The surface covered by the binder ran across several strands of the target, where hydrophobic side chains were bordered by polar and charged residues from nearby loops and helices. The target was a Nudix hydrolase domain-containing protein from the Terrabacteria group, and the binder was a 69-residue minibinder.

Target sequence: MKRTDVVYLLIPDETRTKVLMVQNENEAWTLPGGAVEPGETLQIAAVREGKEETGLDLKVHGIVAVNEFVHIKNEEHVILLTFRAEITGGTLEITRPDEILNIAWVDVERADELMPYYPEGISSIVARGVEVTYFDEGRI

Starting binder sequence: SRRRRRREFLLIIVRMTARAAGVDPELIDASDEDIKVLPDENGKIVFRTPEGVFTPDEFQAFLERRARQ

Computed backbone of the complex, before any changes:
């Protein structure tokens, strides 16, 4: 069974009422993120996806959610890890227009509708402010 | 390749969104990677396909019919 790891970046605004989102080429709105590539740690993938999709330099903090999905017919096991992240620099821009149609700050309640696979909602995750410590031990 | 990994990611989004909307994700396969998933004007998720725009119940029924072929 093939394993695919996916990372998302939860980036709240200063008021904690909005999160940064991207519109993918299939028009779906998600947090910035994507599939982890061979040889990447989760932090490396998250920073790369954030930069590639939004132009921003990001610091990755703790894990705020883990979603797990097994697709038996496709023989695929998916682990989706959502990290709290912080903007440390860069300029917001679409750097991959063939993959990203739009970038926007989206109200957390709207984010709940756009990404319904967080059972308690992105709004609840942002409001609680709870995360599990993540420590990237790097690559050998 | 980058394009294939990107399309695999998009299919994961479609399946997770479908499951959250009450659609059986086991009925969604690689041929469905181009399905667009957007909320309608009322905030309800719809699935846009070459066959049309489906509510979750309509999409489930469509997928069930396809699986019986």
């Amino acid at each position: 069974m093939k394993r695919t790891d996916v990372v998302y970046l939860l980036i709240p605004d200063e008021t904690r009422t909005k999160v940064l989102m991207v519109q993918n080429e299939n028009e779906a709105w998600t947090l910035p993120g994507g599939a982890v590539e061979p040889g990447e740690t989760l932090q490396i993938a998250a920073v790369r996806e954030g930069k590639e999709e939004t132009g921003l330099d990001l610091k990755v903090h703790g894990i705020v959610a883990v979603n797990e999905f097994v697709h038996i017919k496709n023989e695929e096991h998916v682990i989706l890890l959502t990290f709290r992240a912080e903007i440390t620099g860069g300029t917001l821009e679409i750097t991959r227009p063939d993959e990203i149609l739009n970038i926007a700050w989206v109200d957390v309640e709207r984010a709940d509708e756009l990404m319904p696979y967080y059972p308690e909602g992105i709004s609840s995750i942002v409001a609680r402010g709870v995360e599990v410590t993540y420590f990237d031990e790097g690559r050998i | 390749s980058r394009r294939r990994r990107r399309r695999e990611f998009l299919l994961i989004i479609v399946r997770m969104t479908a499951r959250a909307a009450g659609v059986d994700p086991e009925l969604i396969d690689a041929s469905d990677e181009d399905i667009k998933v957007l909320p309608d004007e009322n905030g309800k998720i719809v699935f846009r396909t070459p066959e049309g725009v489906f509510t979750p119940d309509e999409f489930q029924a469509f997928l069930e019919r396809r699986a019986r072929q």

All structures and binding outcomes described here were computed, and none was measured. The binder's first helix lay along the target's strands, and the loops following it reached the edges of the site. Each mutant was made from the best design so far and compared with it.

The first mutant was E8->R/L10->I. Binder E8 had formed a salt bridge with target K2, and L10 had rested against target N24 and E25. Predicted binding was about the same, and the starting design was kept. R8 bridged to target E76 and touched T4 but lay near the like charge of K2, while I10 added target N26 to the leucine's contacts.

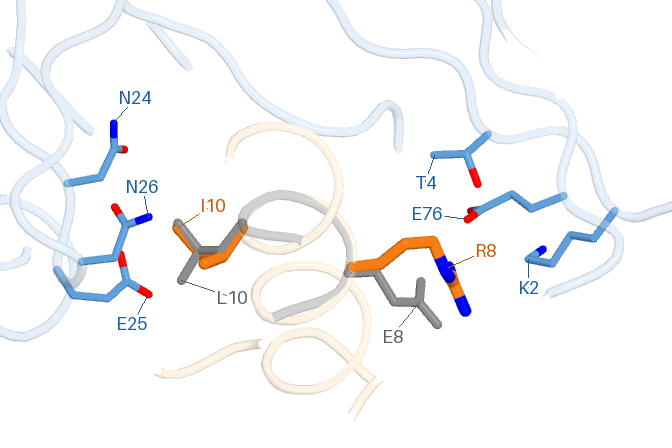
E8->R/L10->I near target K2, T4, N24, E25, N26 and E76, with old side chains in gray, new ones in orange and target residues in blue. The close-ups each come from a single predicted structure, whose polar contacts are dashed; the text goes by what most predictions agree on, which may be fewer bonds.

E8->R was then tried alone, again replacing the partner of target K2. This mutant, too, was predicted to bind about as tightly as the start. The arginine paired with target E76 while remaining close to K2. With a base and an acid both within reach, one salt bridge had probably just been traded for another.

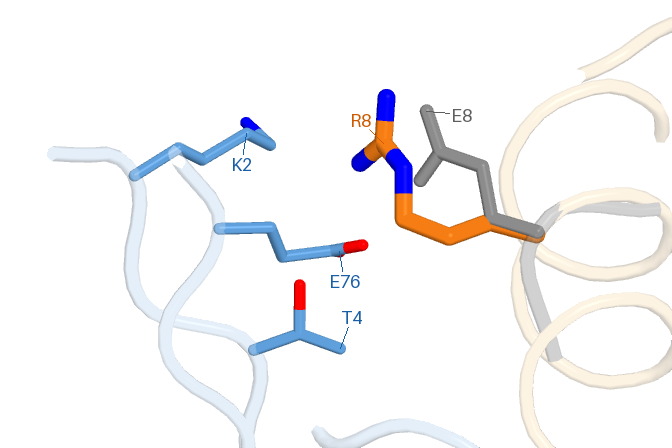
E8->R beside target K2, T4 and E76.

In R6->K/I12->V, the original arginine had hydrogen-bonded to target N24 and the E99 backbone and formed salt bridges with E25, E53 and E99. Binder I12 had packed against target T4 and V78. The edits made little difference to predicted binding. K6 retained the bridge to E53 and contact with E99, and V12 lay against target V6 and V78. The arginine's full polar network appeared to be dispensable.

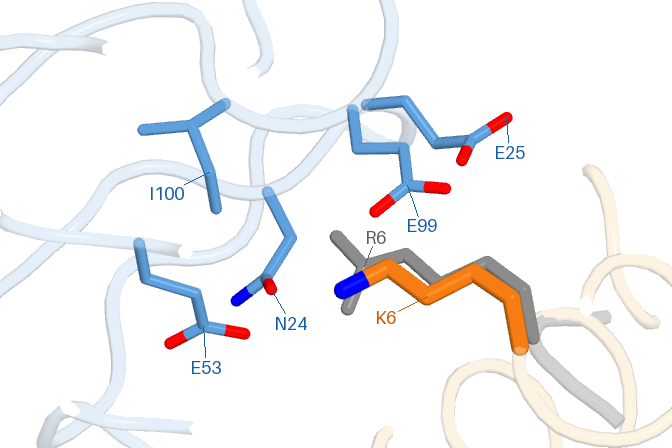
R6->K with target N24, E25, E53, E99 and I100.

E26->S shortened a binder loop residue that had touched target H71 and I72 and hydrogen-bonded to the backbone of I72 and K73. Binding was predicted to be essentially unchanged. The serine only grazed H71, and binder P25 lost its backbone hydrogen bond to that residue. These bonds may have been worth little because water could replace them.

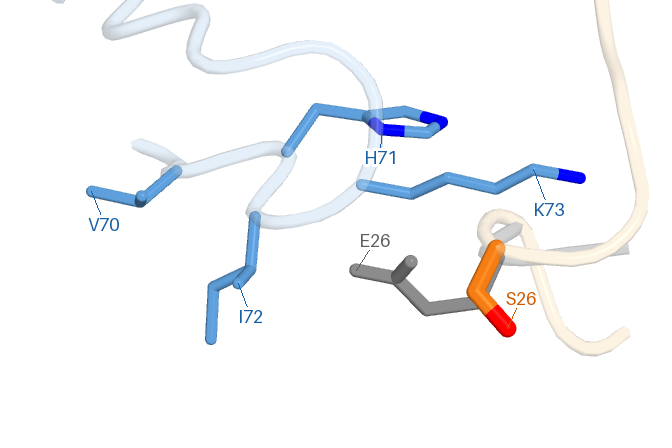
E26->S alongside target V70, H71, I72 and K73.

R5->M replaced an arginine that had lain across target A35, E37 and P38. The mutant was predicted to bind much as before. Methionine still covered A35 and E37, suggesting that this position mainly used the aliphatic length of its side chain and had little need of the charge.

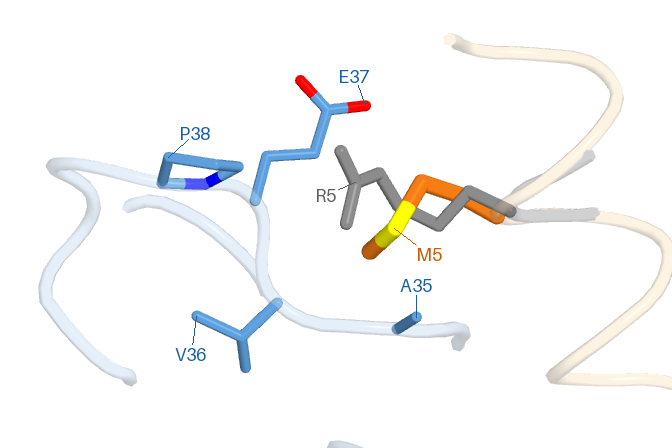
R5->M next to target A35, V36, E37 and P38.

I12->L/R48->V altered the isoleucine on target T4 and V78 together with a binder strand residue that had only brushed target E27. No appreciable change in binding was predicted. L12 kept its contact with V78, V48 made no lasting contact, and binder R2 gained a salt bridge with target E37. Position 12 seemed to accept aliphatic side chains of several shapes.

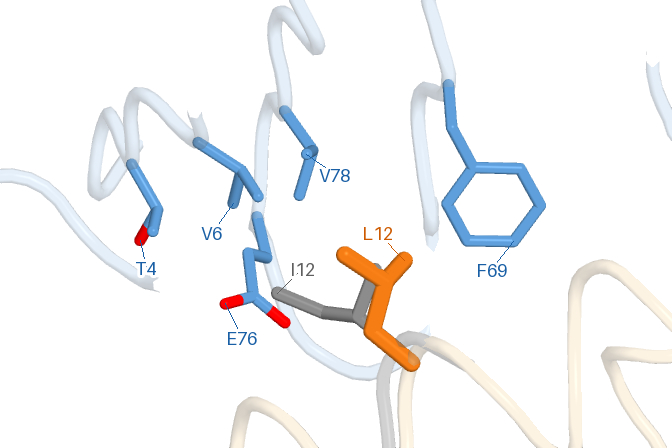
I12->L among target T4, V6, F69, E76 and V78.

Binder M16 had packed against target L80 and Y117. With M16->L, predicted binding stayed level. The leucine touched target F69 and Y117, so one hydrophobic partner had been exchanged for another, probably at little net cost.

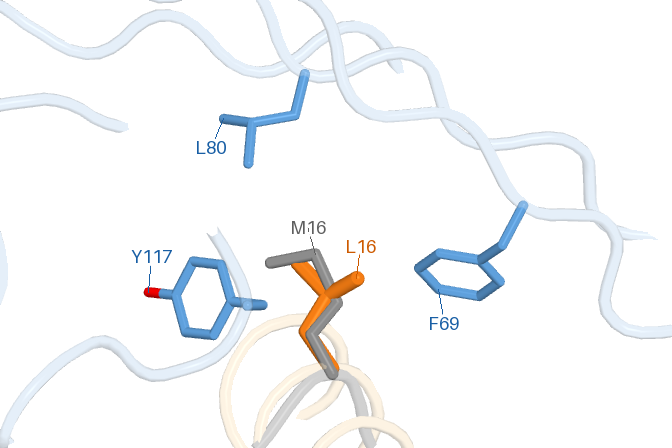
M16->L with target F69, L80 and Y117.

I28->Y/I45->R changed two loop residues. Binder I28 had hydrogen-bonded through its backbone to target H71, and I45 had made glancing contact with target E113. The mutant was predicted to bind far more weakly and was discarded. Y28 preserved the backbone bond, and R45 touched target P116 and hydrogen-bonded to the E113 backbone. Binder A20 lost contact with target Y117, as did binder E26 with target H71, but such small changes hardly explained the outcome. One or both isoleucines may have supported the binder's own fold, although neither edit was tested alone.

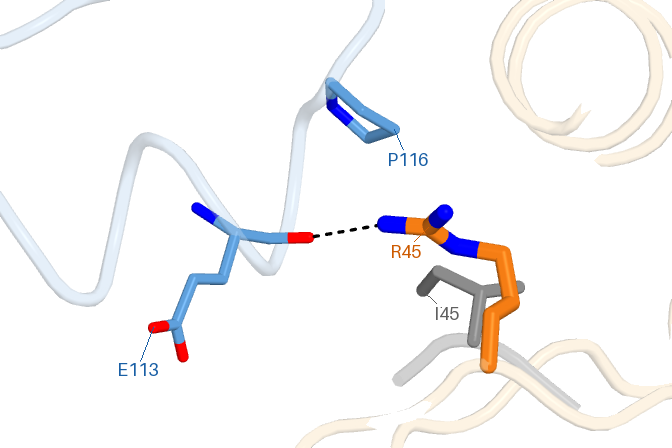
I45->R near target E113 and P116.

M16->I/T17->V replaced the methionine on target L80 and Y117 and the threonine on target P116. Predicted binding was comparable to that of the start. I16 contacted target F69, L80 and Y117, whereas V17 only skimmed P116 and Y117. As with leucine, an aliphatic side chain at position 16 apparently sufficed for this hydrophobic patch.

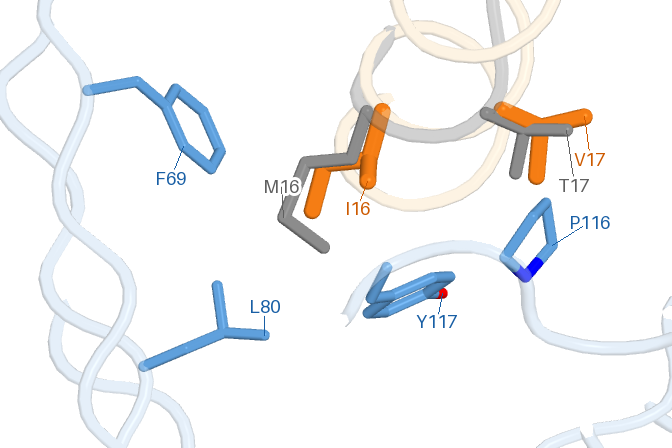
M16->I/T17->V with target F69, L80, P116 and Y117.

L38->Q put a polar side chain in place of a loop leucine that had leaned on target E27. The prediction was for similar binding. Glutamine made only faint contact with target Q23 and E27, while binder I45 settled against target P116. The leucine's packing on an acidic residue had probably contributed little.

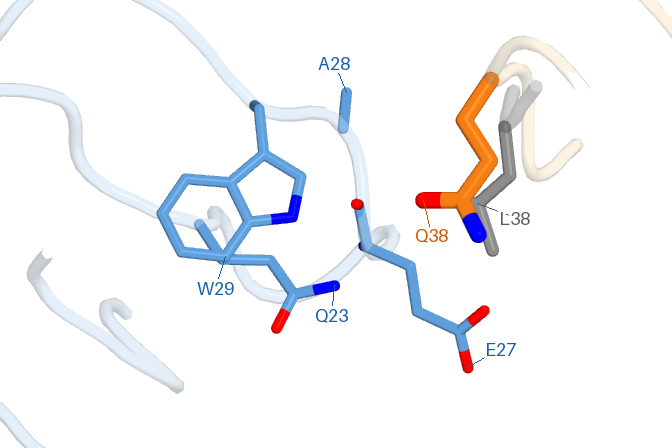
L38->Q beside target Q23, E27, A28 and W29.

The next mutant was R2->K/P25->L. Binder R2 had formed salt bridges with target E52 and E99 while close to the positive charges of target R48 and R96. Binder P25 had touched target F69 and hydrogen-bonded through its backbone to H71. Predicted binding hardly moved. K2 of the binder scarcely reached target E37, and L25 kept the F69 contact without the hydrogen bond. Losing attraction and repulsion together at position 2 may have roughly balanced out.

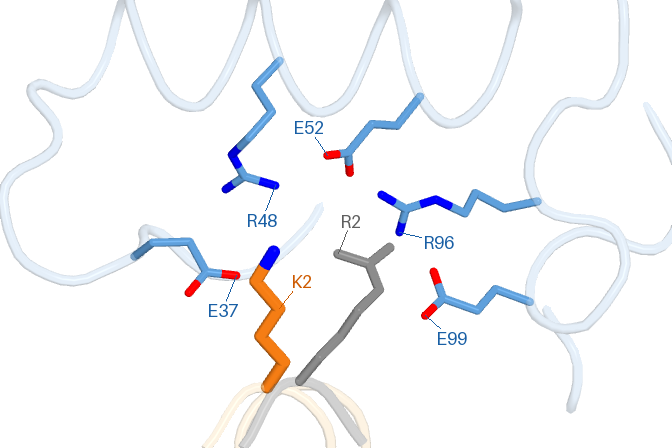
R2->K with target E37, R48, E52, R96 and E99.

R2->H/P25->L replaced the same residues, the arginine amid the target's mixed charges and the proline on target F69 and H71. It was likewise predicted to bind about as tightly as the start. Histidine hydrogen-bonded to target R96 and E99, and L25 again lay on F69. Such different contacts with the same result suggested that position 2 added little overall.

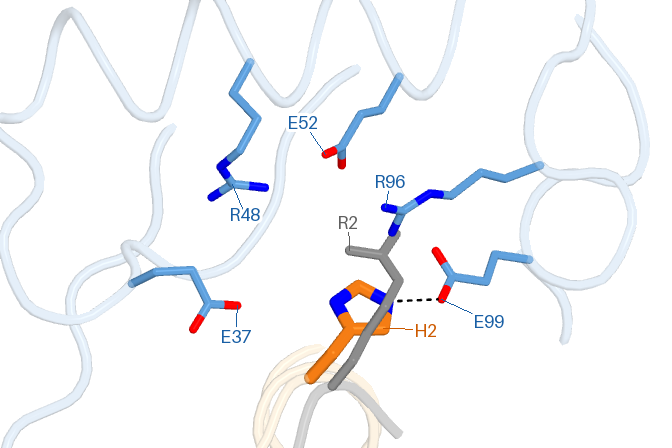
R2->H with target E37, R48, E52, R96 and E99.

R15->E/P25->E introduced two acids. Binder R15 had packed on target F69 and H71, with a hydrogen bond to H71 and a salt bridge to E76, and P25 had also met F69 and H71. Binding was predicted to be little affected, so the starting design remained the best so far. E15 kept the packing and hydrogen-bonded to target N74, despite lying near the like charge of E76. Binder E25 retained only the backbone bond to H71. Tolerance of the charge reversal implied that the bridge to E76 was not essential.

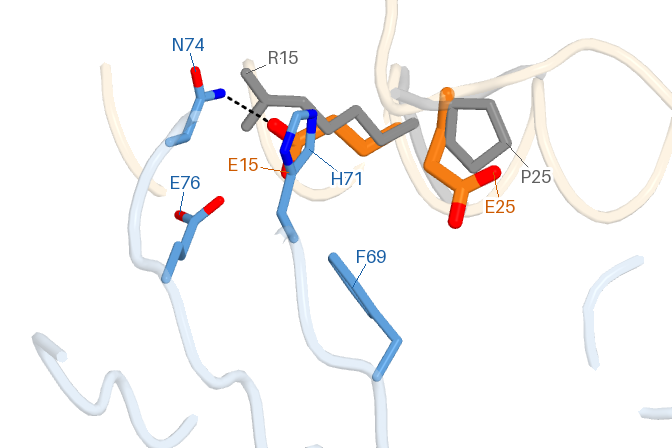
R15->E/P25->E near target F69, H71, N74 and E76.

R15->Y/P39->L paired another replacement of the arginine on target F69, H71 and E76 with that of a loop proline lying on target R110 and L114. This mutant was predicted to bind more tightly and became the best design so far, carrying both edits forward. Y15 packed against F69 and H71 and hydrogen-bonded to target N74, while L39 touched L114 alone. Elsewhere, binder F9 reached target G33, binder M16 reached target N67, and binder D29 formed a salt bridge with target K73, although binder T17 left target P116. An aromatic ring could suit F69 and H71, and leucine could suit L114, but the gain could not be assigned to either edit.

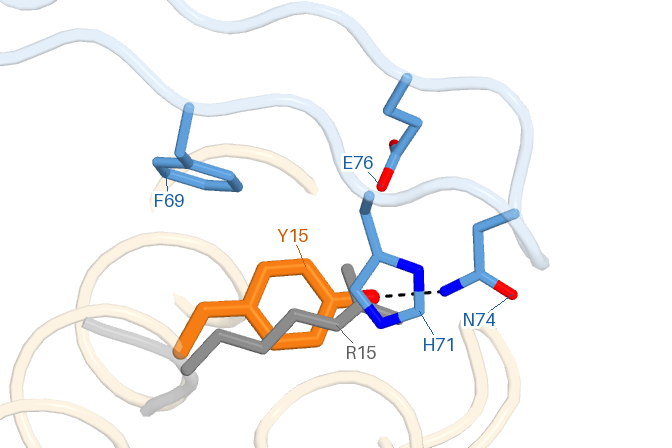
R15->Y with target F69, H71, N74 and E76.

Y15->S/R48->Q removed the new tyrosine from target F69, H71 and N74, along with a binder arginine that now formed a salt bridge with target E27. Predicted binding matched that of the best design so far, which was retained. S15 touched only F69, and Q48 had no persistent partner. The preceding gain therefore seemed not to depend on the tyrosine's ring or hydrogen bond.

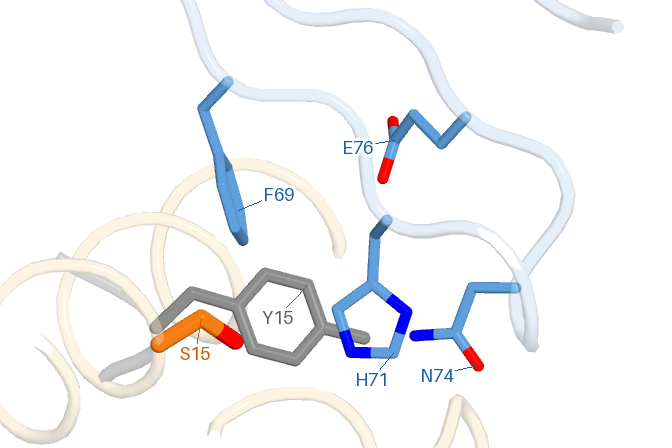
Y15->S with target F69, H71, N74 and E76.

E8->Y returned to the glutamate paired with target K2. The mutant was predicted to bind neither more tightly nor more weakly to any notable degree. The tyrosine spread over target T4, E76 and V78 and hydrogen-bonded to E76, while binder I12 lost contact with T4. The added packing may only have compensated for what was given up.

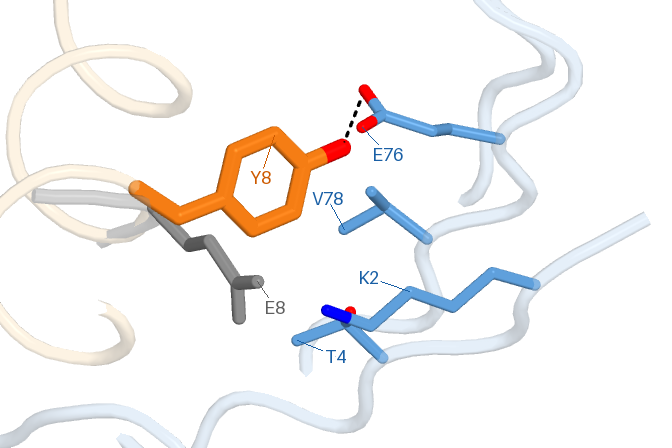
E8->Y beside target K2, T4, E76 and V78.

R6->Y replaced an arginine that, in this background, bridged to target E25 and E53 and hydrogen-bonded to N24 and the E99 backbone. Predicted binding again held steady. Tyrosine kept those hydrogen bonds and added one to the E25 backbone, while binder R3 took up a salt bridge with target E25. Along with the earlier lysine mutant, this suggested that a large side chain able to donate hydrogen bonds was adequate, charged or not.

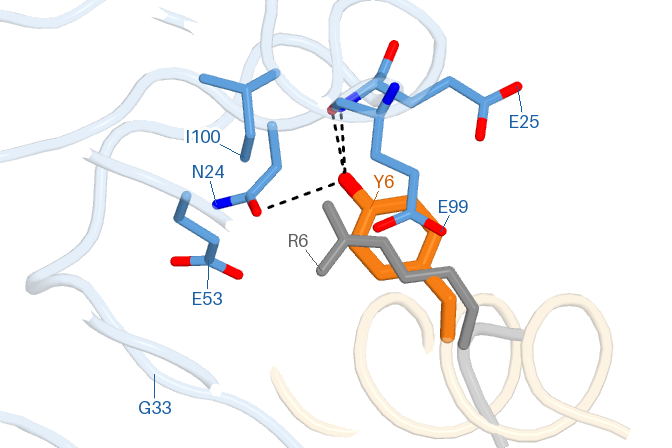
R6->Y among target N24, E25, G33, E53, E99 and I100.

L38->P revisited the loop leucine on target E27. Tighter binding was predicted, and the mutant became the best design so far. The proline still rested on E27, and the differences lay elsewhere. Binder G43 gained a backbone hydrogen bond to target R110, binder I45 packed on target L114, and binder L10 reached target N26, although binder A20 lost target Y117. Proline restricts the backbone in a way that leucine and glutamine do not, and it may have held the loop in a shape that fitted the target better.

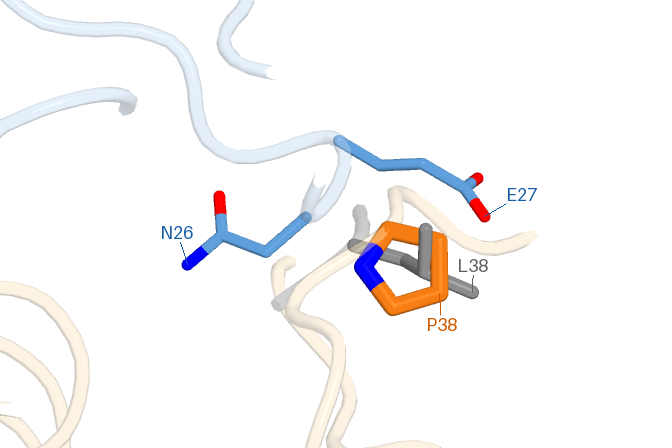
L38->P next to target N26 and E27.

Y15->N again replaced the tyrosine that lay on target F69 and H71 and hydrogen-bonded to N74. The mutant was predicted to bind about equally well and was not adopted. Asparagine made only slight contact with F69 and H71, while binder L10 and A20 regained target N24 and Y117, respectively. This single edit reinforced the inference that position 15 did not need an aromatic ring.

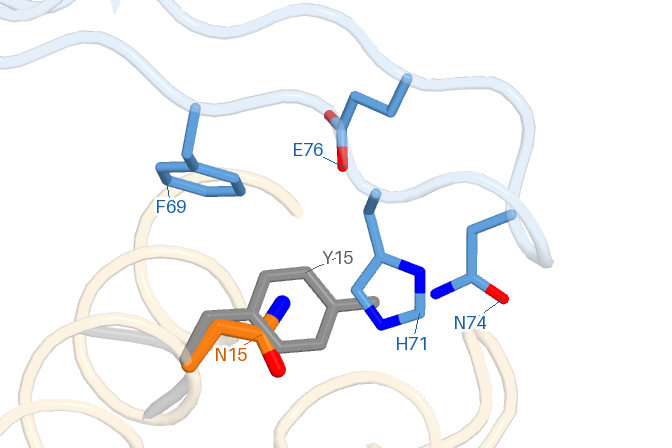
Y15->N with target F69, H71, N74 and E76.

The best design overall was thus R15->Y/L38->P/P39->L. It was predicted to bind far more tightly than the starting design, and its interface was modelled with confidence.

Final binder sequence: SRRRRRREFLLIIVYMTARAAGVDPELIDASDEDIKVPLDENGKIVFRTPEGVFTPDEFQAFLERRARQ

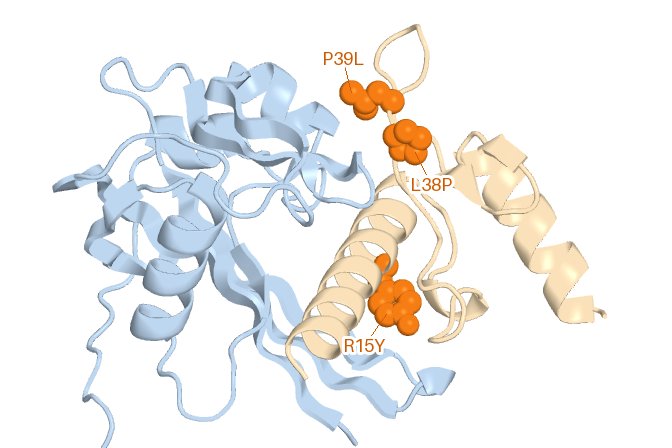
The whole final complex, with the target in pale blue, the binder in pale orange and the side chains that differ from the start as orange spheres.

Taken together, the predictions favored a helix presenting hydrophobic side chains to the target's strands. Binder F9 covered target V6, Y8, G33 and G34, and binder I13 lay on target N24 and T30, though neither was varied. Position 12, on target T4, V6, F69 and V78, accepted isoleucine, valine or leucine. Position 16, on target N67, F69, L80 and Y117, accepted methionine, leucine or isoleucine. Around this core, position 6 suited a large hydrogen-bond donor facing target N24 and the nearby acids. Positions 2, 5, 8, 15 and 26 were permissive, and no individual salt bridge that was removed appeared necessary.

Both predicted gains involved the binder loop facing target E27, R110 and L114. There the models favored proline at position 38, the only edit shown to help on its own. They also supported keeping leucine at position 39, which arrived with Y15 and was the likelier, though unproven, source of that gain. The change to avoid was the combination of tyrosine at position 28 and arginine at position 45, so the predictions favored retaining both isoleucines, with I28 bonded through its backbone to target H71 and I45 packed against target L114 and P116.